Interviewer: The target is a PhnB-like domain-containing protein from Paracoccaceae.

Target sequence: MNFTPYLTFNNNCAEAMAFYANVFGGEVTAMQTFGKSALAVNLPAEMHDLVMHASLRIGDQVIMASDDPSGNYTPPRGIQVQTGLPDFTTAQRVFDALAMGGEVKMPFEATPVTSGFGMVRDRFGIPWMVNCDAPI

Starting binder sequence: SEEGAELFAQVTELVKNLGEYAIRQFKKKGKNKEGLKEFKKQLKEVFDKLAKLASEGKDDDLEEVKAVKEEFEKVFNDGMEKVNQ

Every structure and binding effect discussed here is a computational prediction, not a measurement.

After A9V+Y21Q+F76Y, does the binder attach to the target better than before?

Designer: No, it is predicted to attach far less well. In the binder's first helix, Val9 keeps the target's Met64 and adds Tyr6, while Tyr76 in the third helix still rests against the target's Leu39 and Leu43. But Tyr21 lay against the target's Leu43 and Met47, and Gln21 only grazes Pro69 and Ser70. Losing that hydrophobic cover is a plausible cause, though the mutations aren't separated. The starting design remains the current lead.

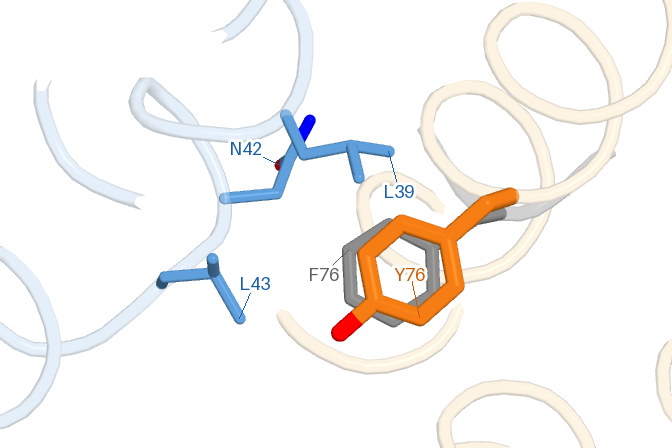
F76Y beside the target's Leu39, Asn42 and Leu43, with the old side chain gray, the new one orange and target residues blue. Here and below, any dashes link polar atoms that lie close in one sampled model; the text counts only contacts that most of the models share.

Interviewer: Suppose E73T were present. Would this be a poorer binder?

Designer: No, it is predicted to be about as good. In the third helix, threonine touches the target's Ala38 and Leu39 just as glutamate does, so the charge seems dispensable. The current lead stays.

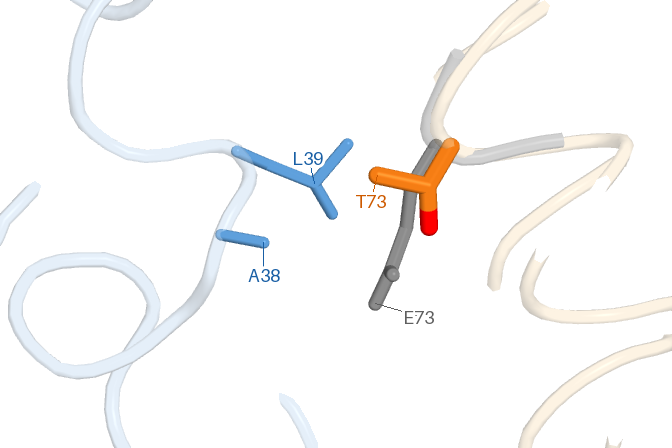
E73T with the target's Ala38 and Leu39.

Interviewer: Is binding enhanced by A9Y?

Designer: No, computed binding is essentially unaltered. Ala9 touches the target's Met64, and tyrosine also reaches Tyr6. There appears to be room for a ring here but little reward, so alanine stays.

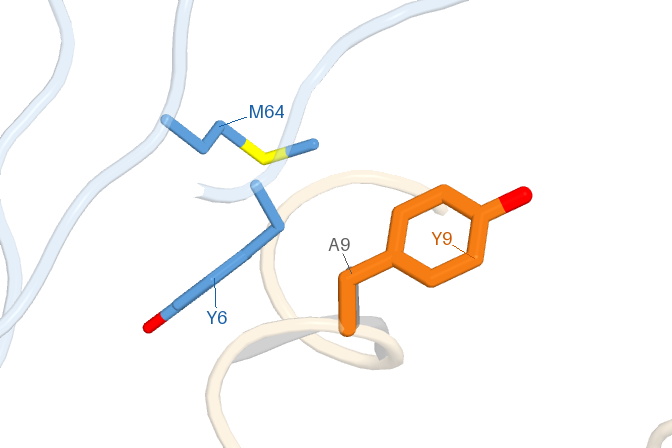
A9Y with the target's Tyr6 and Met64.

Interviewer: Does the N17T mutant outperform the current lead?

Designer: It does in the predictions, and becomes the current lead. Both residues sit in the first helix against the target's Pro69. Elsewhere, the binder's Glu6 gains packing and a hydrogen bond with the target's His53, while its Leu14 loses the target's Leu39. The less polar threonine may suit the proline ring better, but the contacts don't settle the reason.

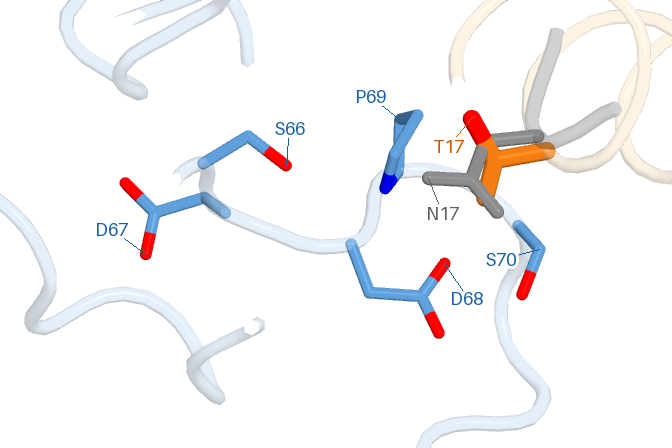
N17T beside the target's Ser66, Asp67, Asp68, Pro69 and Ser70.

Interviewer: Should I prioritize L14M+L18R+F76A when choosing binders to make?

Designer: No, predicted binding falls sharply, so the mutant is set aside. Leu14 meets the target's Phe34 and Met52, Leu18 its Phe34, Leu39 and Pro69, and Phe76 its Leu39 and Leu43. None of the replacements holds a steady contact, and the binder sits differently. Putting a charge into this oily patch while removing a ring probably disrupts it, though no single mutation can be blamed.

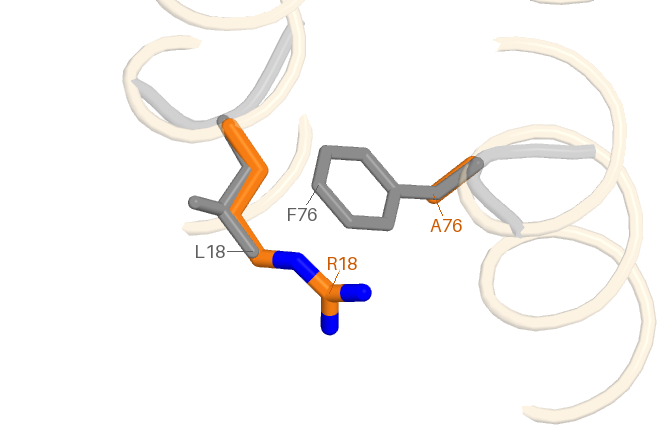
L18R and F76A, with the old binder laid onto the new pose and no target residue near enough to draw.

Interviewer: With Q10K+R24S+N77F, does the binder attach better?

Designer: No, it attaches far less well in the model, and the current lead stands. Lys10 keeps the target's His53 and adds a hydrogen bond to Gln32. However, Arg24 hydrogen-bonds to the target's Ser70 backbone and Asn72, whereas the short Ser24 merely brushes Ser70. Phe77 trades asparagine's hydrogen bonds to the target's Ala38 backbone and Asn42 for packing against Val41 and Asn42. The binder's Glu81 picks up a bond to Asn42, and its Glu20 slips off Ser70. I infer that the lost polar links to the target's loops outweigh the new ones.

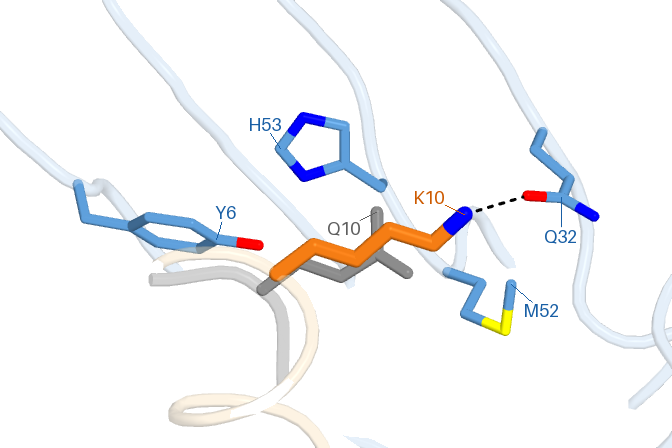
Q10K with the target's Tyr6, Gln32, Met52 and His53.

Interviewer: Suppose we had E13G+L14M+Y21Q. Would the binder be poorer?

Designer: Yes, far poorer by prediction, so these aren't kept. In the current lead, Glu13 touches the target's Tyr6, Leu14 its Phe34 and Met52, and Tyr21 its Leu43 and Met47. The mutant has no reliable placement, so its contacts can't be read. Glycine may loosen the first helix, and glutamine removes an aromatic surface, but both explanations are conjecture.

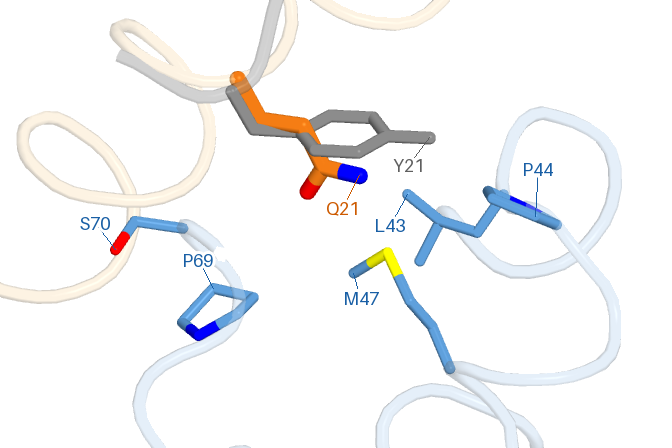
Y21Q with the target's Leu43, Pro44, Met47, Pro69 and Ser70.

Interviewer: Does E13R enhance binding?

Designer: No, predicted binding is diminished, and Glu13 stays. Arginine keeps the target's Tyr6 and adds packing and a hydrogen bond with Thr8, while the binder's Glu20 loses the target's Ser70. Those contacts don't clearly explain the decline. A bulky positive group may be unwelcome against this strand, even with an extra hydrogen bond.

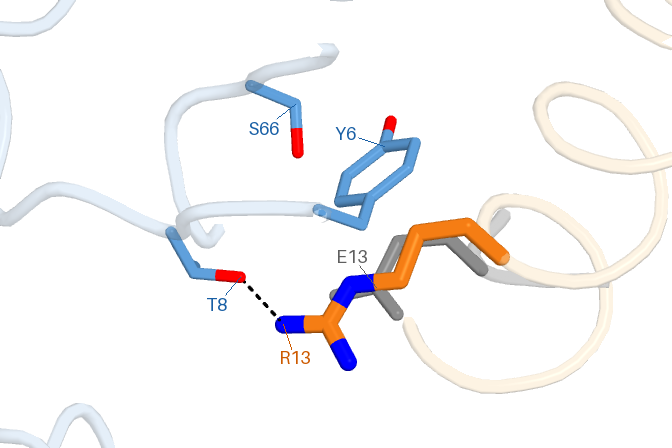
E13R with the target's Tyr6, Thr8 and Ser66.

Interviewer: Would E13M+T17F+R24K outperform the current lead?

Designer: Yes, it is predicted to, and all three mutations carry forward. Met13 keeps the target's Tyr6 contact without carrying a charge. Thr17 touches only the target's Pro69, whereas Phe17 spreads across Thr8, Asp68 and Pro69. Lys24 preserves arginine's hydrogen bonds to the target's Ser70 backbone and Asn72, and adds the Gly71 backbone. The binder's Leu14 also regains Leu39, and its Glu20 goes from packing against Ser70 to hydrogen-bonding with it. Broader nonpolar coverage with intact polar links could explain the gain, but the credit belongs to the set.

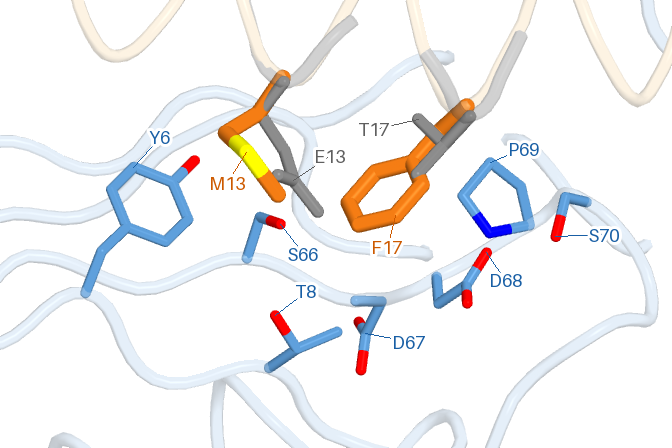
T17F and E13M with the target's Tyr6, Thr8 and Ser66 through Ser70.

Interviewer: Should L18M be a priority?

Designer: Yes, predicted binding rises, making this the current lead. Met18 keeps leucine's contacts with the target's Phe34, Leu39 and Pro69 and extends to Leu43, although the binder's Leu14 lets go of Leu39. A longer, flexible, unbranched side chain probably fits this hydrophobic patch more fully.

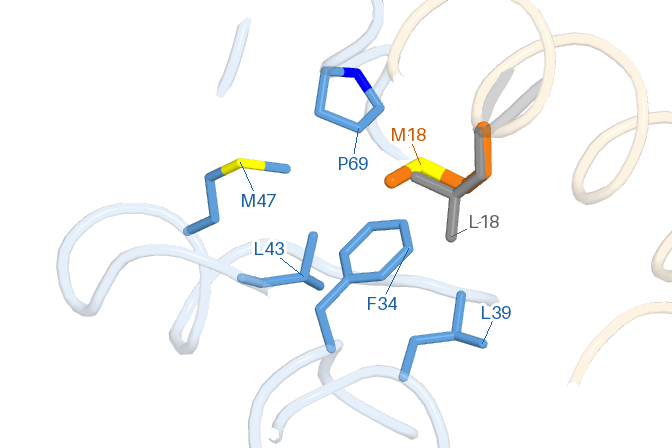
L18M with the target's Phe34, Leu39, Leu43, Met47 and Pro69.

Interviewer: After L14F, does the binder attach better?

Designer: No, it is expected to attach less well, so Leu14 stays. Phenylalanine keeps the target's Phe34 and Met52 and adds Leu39, so the contacts alone don't account for the drop. A rigid ring may crowd this spot, one helical turn from the binder's Met18.

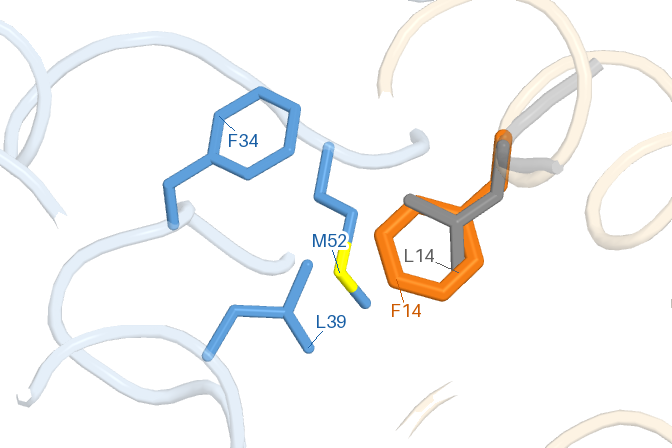
L14F with the target's Phe34, Leu39 and Met52.

Interviewer: Suppose K29A were added. Would that make a poorer binder?

Designer: No, one about as good in the model. This position lies in the first helix, and neither lysine nor alanine steadily touches the target. The current lead is unchanged.

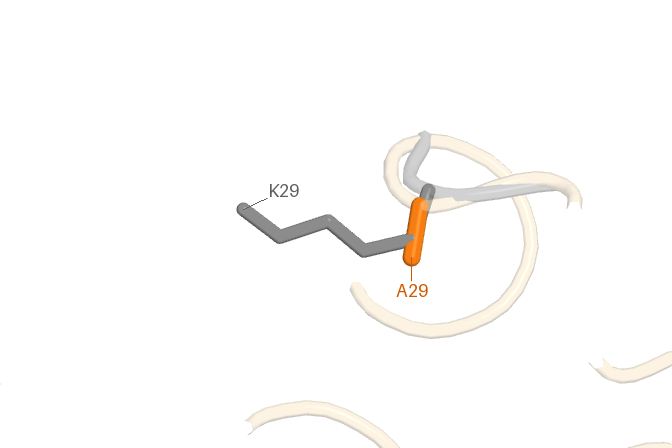
K29A, with no target residue near enough to draw.

Interviewer: Is binding enhanced in the K69L mutant?

Designer: No, the prediction is essentially unaltered. The binder's Lys69, in the third helix, only skims the target's Gln32 and Met52, and leucine makes no lasting contact. That glancing touch apparently matters little, and the mutation isn't kept.

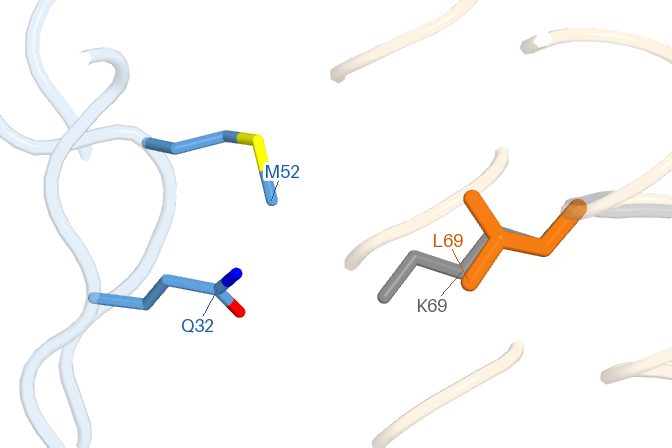
K69L with the target's Gln32 and Met52.

Interviewer: Does Y21M+E73V+F76I outperform the current lead?

Designer: No, it is predicted to underperform by a wide margin and is dropped. Met21 keeps the target's Met47 and touches Ser70, but loses Leu43. Ile76 keeps the target's Leu39 and also loses Leu43. Val73 still meets Ala38 and Leu39, as glutamate does. The binder's Glu6 gains packing with His53, but its Glu20 loses hydrogen bonds to Ser70 and Asn72, and its Asn77 loses the one to Asn42. The two rings may cover the target's Leu43 in a way these aliphatic replacements can't, though neither is changed alone.

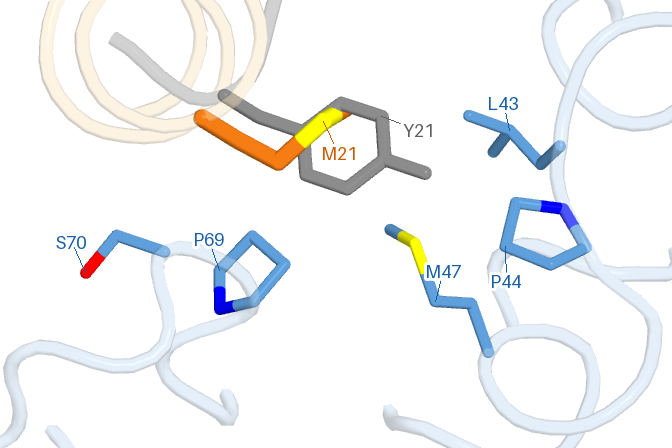
Y21M with the target's Leu43, Pro44, Met47, Pro69 and Ser70.

Interviewer: Should I prioritize Q42K?

Designer: There's no particular reason to, as computed binding is about the same. The binder's position 42 is in the second helix, with no stable target contact before or after, so the added charge probably has little to act on. Glutamine stays.

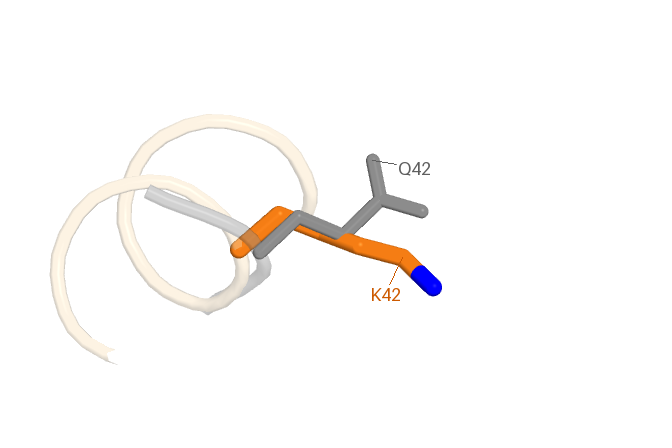
Q42K, with no target residue close enough to show.

Interviewer: And with A67E, does the binder attach better?

Designer: No, it is predicted to attach about as before. Neither alanine nor glutamate at this third-helix position engages the target consistently, so the current lead holds.

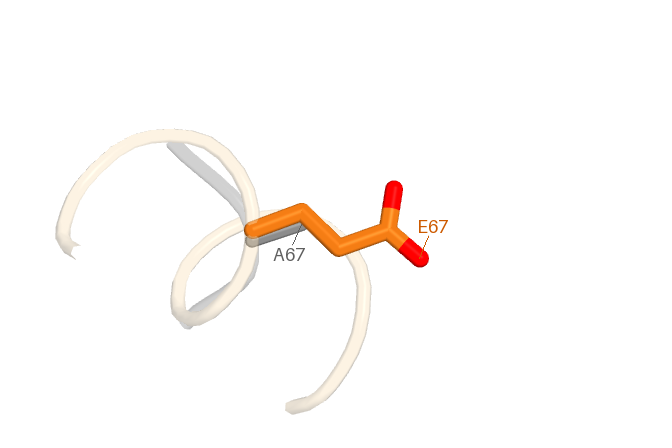
A67E, with no target residue within drawing range.

Interviewer: Which design comes out best overall?

Designer: The one carrying E13M+N17F+L18M+R24K relative to the start. Its predicted binding is far better than the starting design's, and its interface is modelled with confidence.

Final binder sequence: SEEGAELFAQVTMLVKFMGEYAIKQFKKKGKNKEGLKEFKKQLKEVFDKLAKLASEGKDDDLEEVKAVKEEFEKVFNDGMEKVNQ

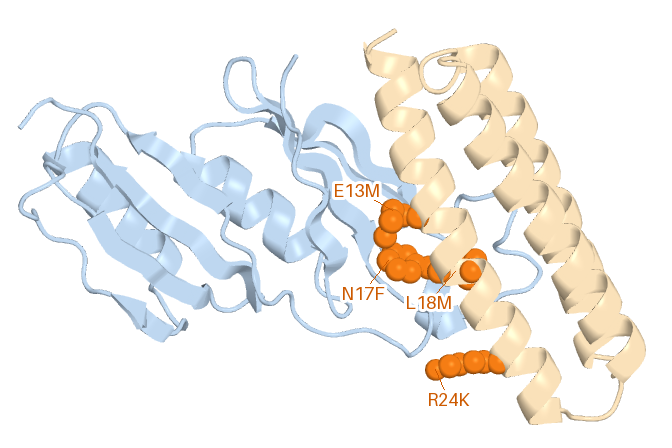
The whole final complex, with the target pale blue, the binder pale orange and side chains that differ from the start as orange spheres.

Interviewer: What does this target want from a binder?

Designer: The predictions favor a hydrophobic face formed by the first and third helices, matched to the target's Phe34, Leu39, Leu43, Met47, Met52 and Pro69. On the binder, that means leucine at 14, flexible methionine at 18, and the aromatic Tyr21 and Phe76. Met13 against the target's Tyr6 and Phe17 against its Thr8 and Asp68 extend that face, though they are supported only together with Lys24.

Around it, the predictions favor hydrogen-bonding side chains: the binder's Glu20 and a long basic residue at 24 for the target's Ser70 to Asn72 loop, and Asn77 for the target's Ala38 backbone and Asn42. The binder's Glu6 and Gln10 also bond to the target's Ser55 and His53. Binder positions 9 and 73 tolerate their single substitutions, as do the outlying 29, 42, 67 and 69.

The predictions argue against arginine at 13 and phenylalanine at 14, even though both add contacts. They also disfavor combinations that put charge into the hydrophobic patch, remove the rings at 21 and 76, or strip the hydrogen bonds from 24 and 77.